# Substitutions in a nanobody against a plasmid maintenance killer protein

The starting design is a nanobody (VHH) modelled against a plasmid maintenance system killer protein from Actinomycetes. All structures and binding outcomes here are computed predictions, and none comes from an experiment.

Target sequence: MRVLFENEELQRAAEDPSYKPKRWSSDILKAYRRKIQFLRSAADERDLRALRSLNLEQLKGDRFGTSSIRLNKQYRLILKFLTEEDGRVVVVIELVDYH

Starting nanobody: QVQLVESGGGSVQAGGSLRLSCAASGSTSGIREMAWFRQAPGKGREGVAVIGDGSTYNDAVKGRFTISQDNAKNTLYLQMNSLKPEDTAMYYCAAEAIIEARRGSGILTFEEYWGQGTQVTVSS

Co-folded model of the target and the binder:
């Protein structure tokens, strides 16, 4: 899928090898970049659902209409999916702490 | 700018039906999703149904409620069947539009629009 980002910090964390967000550990940054590459290689969310370790979920409540995938035991990525003329697109919205 | 106006709310006995409507006006070409949300007194707001590329429902309403839209008229509908007292809430129409200012840069952001709500009251 083509991967877009809600903001510049999320984009730089994925695409600038010299950039580390201040609140992220090196392990989180490594996991984040690996998941971004997987999102780029997937055709659509069906490929994400096939990988059970991602734990793709449709969110409820106030986040209804969004989805998440697992980064590790503590963090998840919030995602939105949309269709454009060139195919399915994923937008990376937020990294959240699931303590 | 998008304006959303809900209608069709009211009071009904349990087991009854209501159909909510939401008229969207203004700059509606950028809307990618429309949704119904609800909020009961003393509770957080929760999603009911979303329509965009397909339809998604809250488990509590699946099989009873149907979201639909008129493709040409910018009107969103919620058909509510087999209503229960638990469905009593203020129902809000919401729309999500893409902000196109930086699409070529790899950044895509969304803007949310909300109606004023329409009250649904289901008595036992």
């Amino acid at each position: 899928m083509r991967v877009l980002f809600e903001n510049e910090e999320l984009q730089r964390a994925a695409e600038d090898p010299s950039y580390k967000p201040k609140r992220w550990s090196s392990d989180i940054l490594k996991a984040y970049r690996r998941k971004i590459q997987f999102l780029r290689s997937a055709a659509d969310e069906r490929d994400l659902r096939a990988l059970r370790s991602l734990n793709l979920e449709q969110l409820k409540g106030d986040r209804f209409g969004t989805s998440s995938i697992r980064l590790n035991k503590q963090y998840r990525l919030i995602l939105k999916f949309l269709t454009e003329e060139d195919g399915r697109v994923v937008v990376v919205i937020e990294l959240v702490d699931y303590h | 700018q998008v304006q959303l106006v809900e209608s069709g709310g009211g009071s009904v006995q349990a087991g009854g039906s209501l159909r909510l409507s939401c008229a969207a006006s203004g700059s509606t070409s950028g809307i990618r999703e429309m949704a119904w949300f609800r909020q009961a007194p003393g509770k957080g707001r929760e999603g009911v149904a979303v329509i965009g590329d397909g339809s998604t429902y809250n488990d509590a309403v699946k099989g009873r409620f149907t979201i639909s839209q008129d493709n040409a008229k910018n009107t969103l509908y919620l058909q509510m069947n087999s209503l229960k007292p638990e469905d009593t809430a203020m129902y809000y129409c919401a729309a999500e539009a893409i902000i196109e200012a930086r699409r070529g840069s790899g950044i895509l952001t969304f803007e949310e629009y909300w109606g004023q709500g329409t009250q649904v009251t289901v008595s036992s």

Numbering is sequential along each chain, without an antibody scheme. Residues belong to the nanobody unless labelled as the target's.

CDR3 lies along a target strand, with Gly106 and Leu108 making backbone hydrogen bonds to target Phe5. Phe110 rests against target Lys80, Leu82, Val91 and Ile93, while Phe37, Val50 and Thr56 gather around target Phe64. Salt bridges include those from Arg45, Asp53 and Glu96 to target Asp62, Arg88 and Lys80, respectively. Each variant is built from and compared with the reference, the best design so far.

## 1. Position 106

Changing glycine 106 to leucine in CDR3 seems to hurt predicted binding badly. Glycine bonded to the backbone of target Phe5, whereas the variant cannot be placed reliably. A bulky side chain may obstruct this close approach.

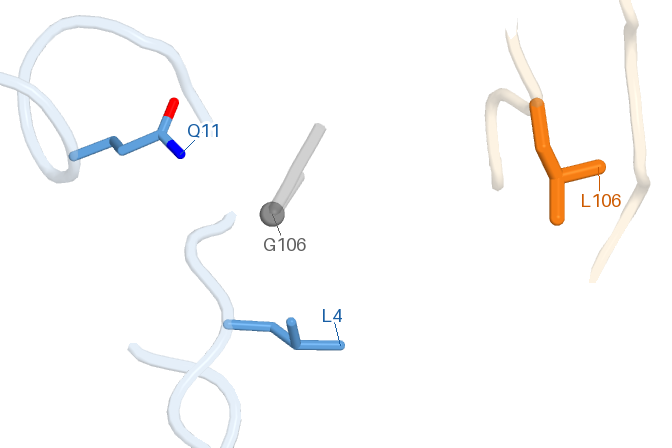
Glycine 106 (gray) to leucine (orange), overlaid on the earlier pose, with target Leu4 and Gln11 (blue). Each close-up shows one of several predicted models, with close polar atoms joined by dashes; the text counts only contacts that most of the models share.

## 2. Positions 96, 108 and 110

For glutamate 96 to tryptophan, leucine 108 to methionine and phenylalanine 110 to leucine, all in CDR3, the predicted binding outlook is positive. Trp96 lies against target Lys80 without the former salt bridge. Met108 retains only target Leu4, and Leu110 only target Val91. CDR1 gains packing against target Leu82 and Glu84, so the interface may have resettled. No substitution can be credited alone, and all three enter the reference.

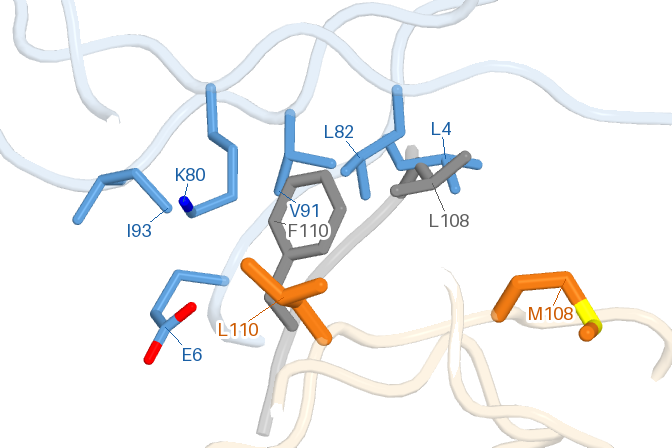
Phenylalanine 110 to leucine and leucine 108 to methionine, overlaid on the new pose, with target Leu4, Lys80, Leu82 and Val91.

## 3. Position 52

In silico, glycine 52 to glutamate in CDR2 should lower affinity. Glycine had no lasting contact, while glutamate touches target Leu82, hydrogen-bonds to target Thr83 and pairs with target Arg88. These gains do not explain the loss; perhaps the loop needs glycine's flexibility.

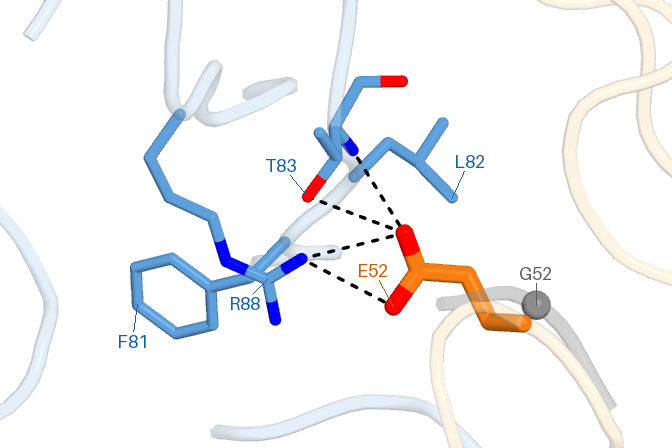
Glycine 52 to glutamate, with target Leu82, Thr83 and Arg88.

## 4. Position 58

With asparagine 58 to aspartate in CDR2, the variant is predicted to bind about as well as the reference. Either residue only grazes target Phe64. Neighbouring Asp59 gains a salt bridge to target Lys60 without evident benefit, and the substitution is not kept.

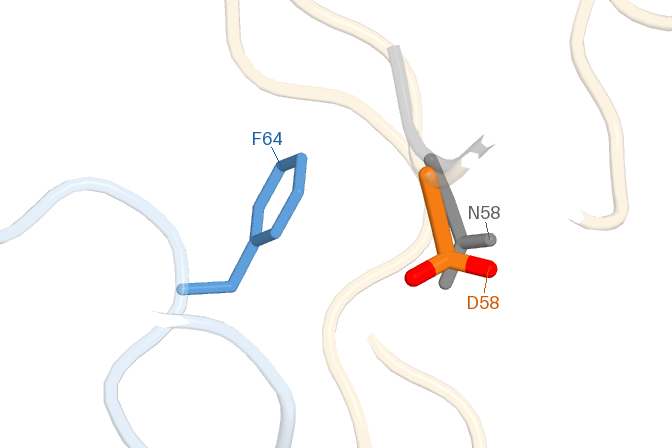
Asparagine 58 to aspartate, with target Phe64.

## 5. Position 33

For glutamate 33 to threonine in CDR1, the computed verdict is strongly unfavorable. Glutamate paired with target Lys80 and lay against target Leu82; the variant has no dependable pose. Short, neutral threonine probably cannot replace that charge pairing.

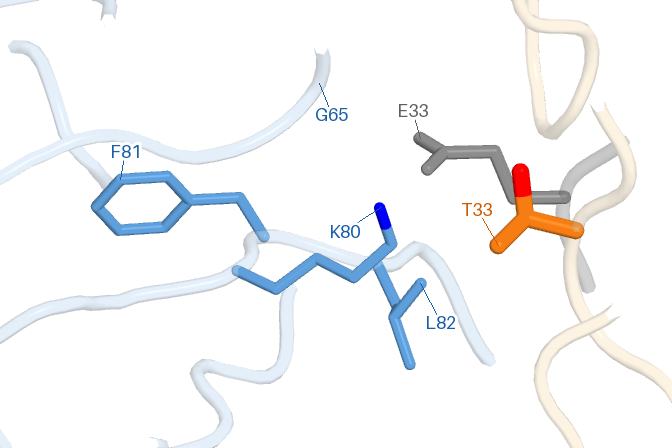
Glutamate 33 to threonine, with target Lys80 and Leu82.

## 6. Position 57

Changing tyrosine 57 to glycine in CDR2 appears to weaken modelled binding greatly. A marginal contact with target Phe64 disappears, as does the salt bridge from Arg45 to target Asp62. The ring may support the nanobody's own structure.

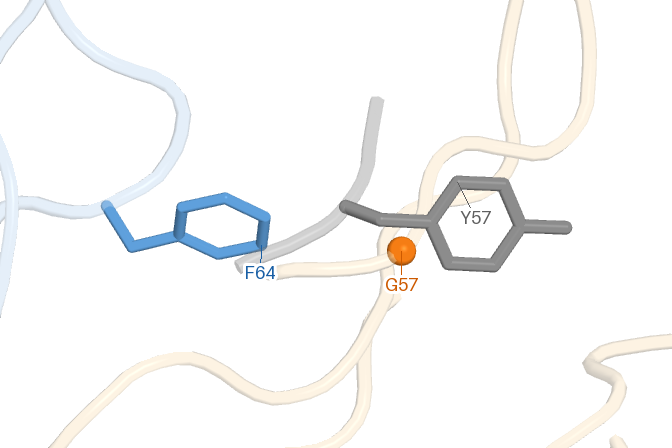
Tyrosine 57 to glycine, with target Phe64.

## 7. Position 57

For tyrosine 57 to lysine, the predicted outlook is strongly negative. Lysine brushes target Phe64 just as tyrosine did, so contacts offer no explanation. A long, charged side chain apparently cannot stand in for the ring.

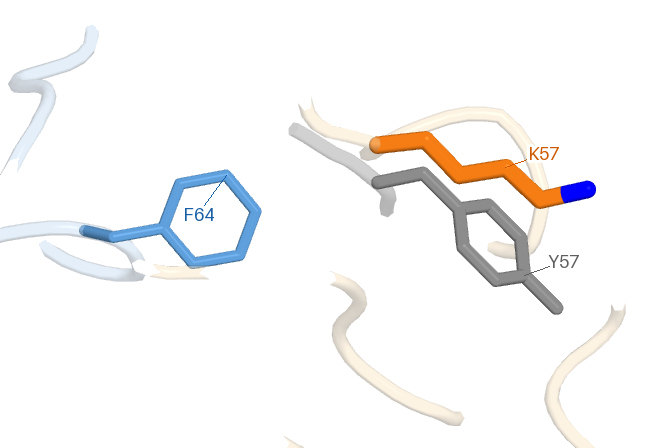
Tyrosine 57 to lysine, with target Phe64.

## 8. Positions 32, 53 and 107

Together, arginine 32 to tyrosine, aspartate 53 to glutamine and isoleucine 107 to serine are expected to lower affinity sharply. No reliable pose emerges. Arg32 in CDR1 had a salt bridge to target Glu84, while the other two touched the target only lightly. Losing that bridge may matter, but its effect is not isolated.

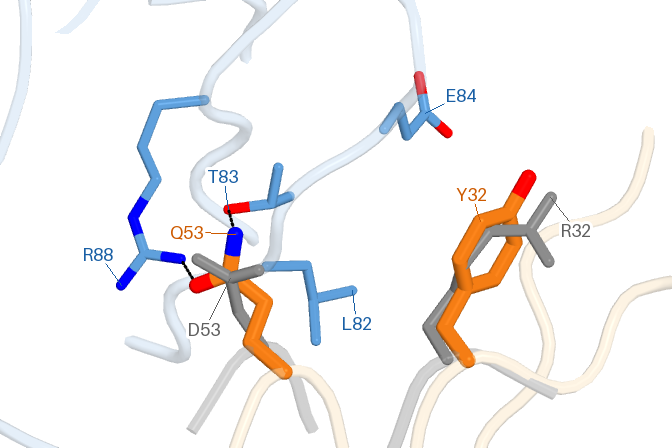
Arginine 32 to tyrosine and aspartate 53 to glutamine, with target Leu82, Thr83, Glu84 and Arg88.

## 9. Positions 53, 102 and 109

With aspartate 53 to valine, arginine 102 to alanine and threonine 109 to aspartate, the variant is predicted to bind far worse. Valine rests on target Thr83, which aspartate only skimmed. Position 102 has no stable contact either way, and Asp109 loses a faint one with target Phe5. These small differences leave the large decline unexplained.

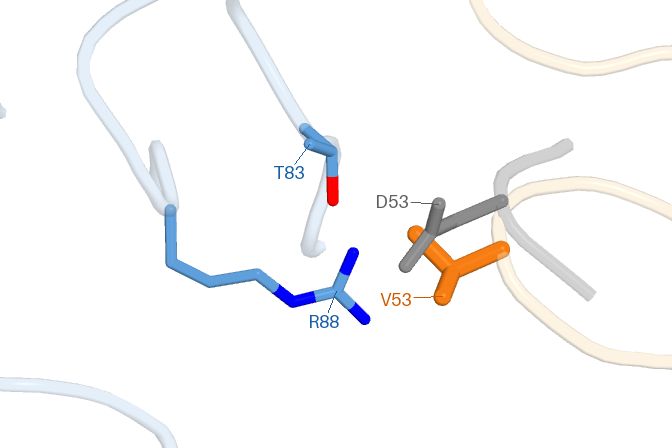
Aspartate 53 to valine, with target Thr83 and Arg88.

## 10. Position 101

For alanine 101 to tyrosine in CDR3, the computed verdict is favorable. Alanine made no persistent contact, whereas tyrosine hydrogen-bonds to target Arg2 and packs against target Leu4. A ring with a polar tip plausibly suits this mixed surface. Gly106 also regains its backbone bond to target Phe5, and Tyr101 joins the reference.

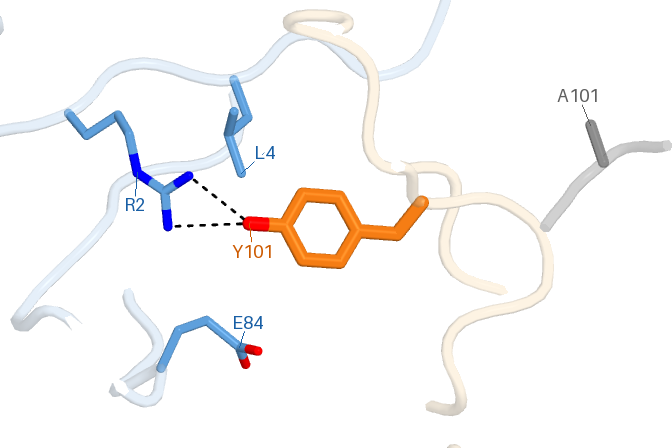
Alanine 101 to tyrosine, overlaid on the new pose, with target Arg2, Leu4 and Glu84.

## 11. Position 52

On this reference, glycine 52 to glutamate seems to hurt predicted binding severely. Glutamate adds a salt bridge to target Arg88, but Asp53 loses target Thr83 and Tyr101 loses target Leu4. Losses in both backgrounds suggest that glutamate here disturbs the surrounding fit.

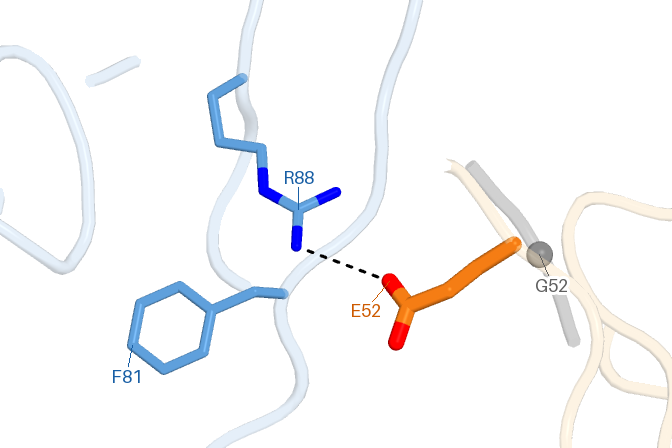
Glycine 52 to glutamate, with target Phe81 and Arg88.

## 12. Position 112

For glutamate 112 to arginine in CDR3, the predicted outlook is positive. Glutamate had no stable partner; arginine forms a salt bridge with target Asp62 and hydrogen-bonds to its backbone. Matching this acidic loop residue apparently outweighs lost CDR3 contacts with target Phe5, Gln11 and Asp86. Arg112 is carried forward.

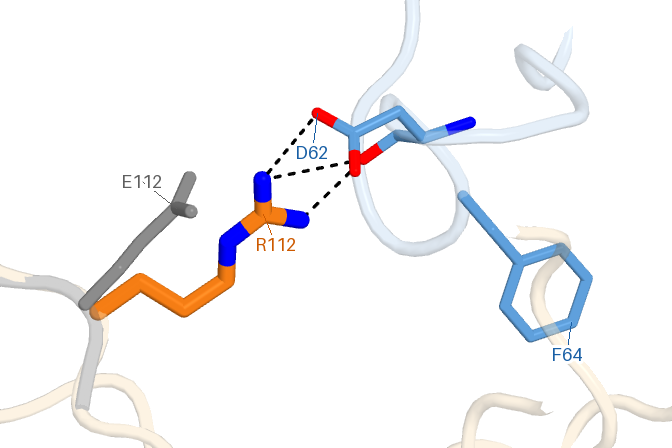
Glutamate 112 to arginine, with target Asp62 and Phe64.

## 13. Positions 53, 96 and 107

In silico, aspartate 53 to threonine, tryptophan 96 to tyrosine and isoleucine 107 to leucine should together lower affinity. Thr53 preserves the contacts with target Thr83. Tyr96 keeps target Lys80 but trades packing against target Gly65 for a bond to the backbone of target Phe64. Leu107 adds target Phe5, while Leu110 loses its bond to target Glu6. This mixed exchange reveals no clear cause.

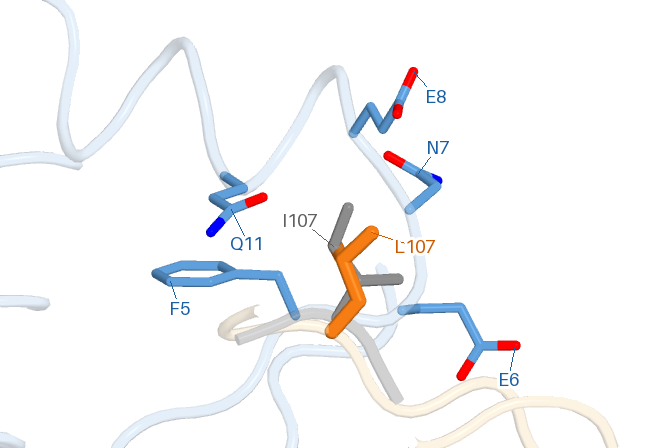
Isoleucine 107 to leucine, with target Phe5, Asn7, Glu8 and Gln11.

## 14. Positions 53, 101 and 103

With aspartate 53 to leucine, tyrosine 101 to histidine and arginine 103 to lysine, the variant is predicted to bind far worse. Leu53 touches target Thr83 without the hydrogen bond, and His101 loses target Arg2 and Leu4. Either loss may contribute, even though Lys103 avoids arginine's closeness to the like-charged target Arg2.

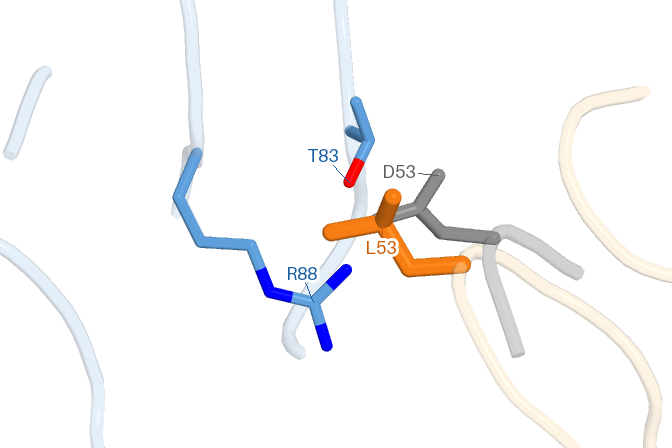
Aspartate 53 to leucine, with target Thr83 and Arg88.

## 15. Position 101

For tyrosine 101 to arginine, the computed verdict is unfavorable. Arginine gains a salt bridge to target Glu84 but gives up target Leu4. It also places positive charge beside target Arg2, probably turning a hydrogen-bond partner into a source of repulsion.

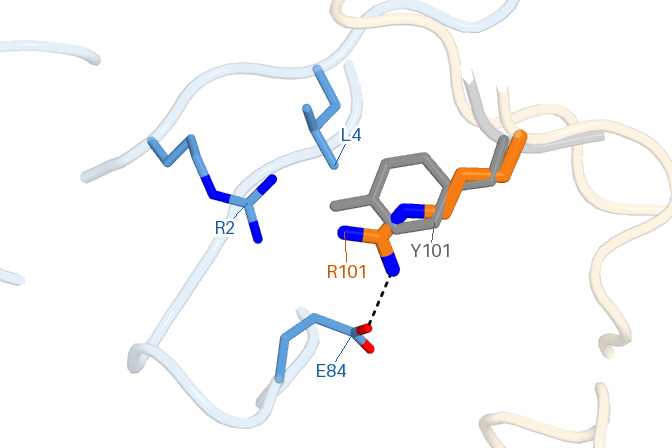
Tyrosine 101 to arginine, with target Arg2, Leu4 and Glu84.

## 16. Position 101

Returning tyrosine 101 to alanine appears to weaken modelled binding greatly. The methyl group engages neither target Arg2 nor target Leu4, and Thr109 and Leu110 also lose contacts. This supports the inference that tyrosine helps anchor CDR3.

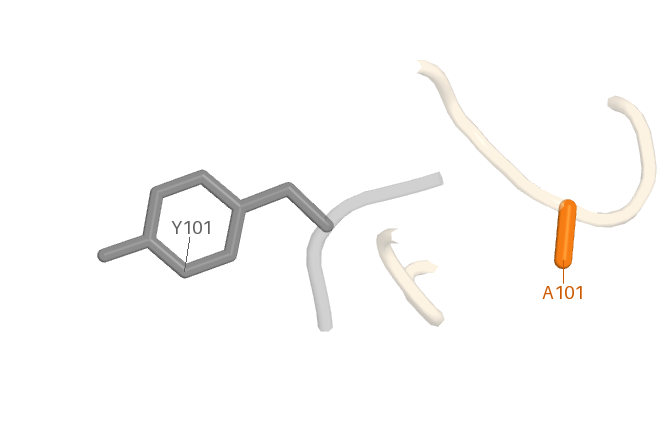
Tyrosine 101 to alanine, overlaid on the new pose, with no target residue near enough to draw.

## 17. Position 108

For methionine 108 to glutamate, the predicted outlook is strongly negative. Glutamate still touches target Leu4 and gains a salt bridge to target Arg2, but the reference's backbone bond to target Phe5 is lost. Tyr101 loses both its partners, suggesting that the new charge competes with it on a partly nonpolar surface.

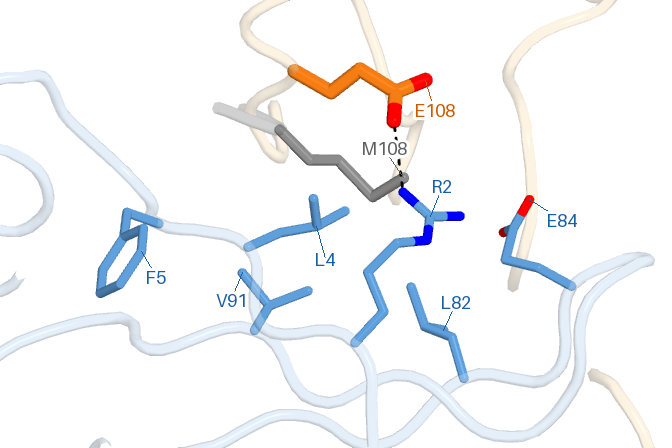
Methionine 108 to glutamate, with target Arg2, Leu4, Phe5 and Val91.

## The final design

Variant 12 is the best overall and is predicted to bind far better than the start. It carries Trp96, Tyr101, Met108, Leu110 and Arg112.

Final nanobody: QVQLVESGGGSVQAGGSLRLSCAASGSTSGIREMAWFRQAPGKGREGVAVIGDGSTYNDAVKGRFTISQDNAKNTLYLQMNSLKPEDTAMYYCAAWAIIEYRRGSGIMTLERYWGQGTQVTVSS

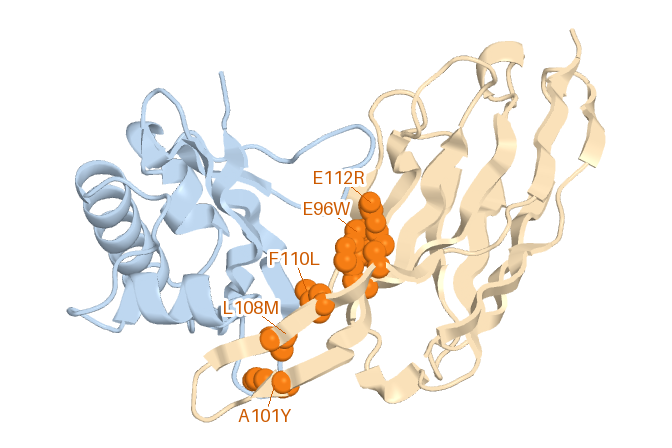
The final complex, with the target pale blue, the nanobody pale orange and the substituted side chains as orange spheres.

## What this target wants from a binder

The predictions favor a CDR3 whose backbone pairs with target Phe5, with glycine at 106 and a nonpolar side chain at 108 against target Leu4. Two gains are individually supported: tyrosine at 101, spanning target Arg2 and Leu4, and arginine at 112, joining Arg45 at target Asp62. Around target Lys80 and Leu82, they favor acidic Glu33 alongside nonpolar Trp96 and Leu110, although those two arrived only as a set with Met108. Phe37 and Val50 cover target Phe64, Arg32 pairs with target Glu84, and Asp53 bonds to target Thr83, though none was varied alone.

The predictions argue against leucine at 106, glutamate at 52 or 108, threonine at 33, and giving up tyrosine at 57 or 101. They also caution against judging a substitution by a new salt bridge, since several variants gain one while their computed binding worsens.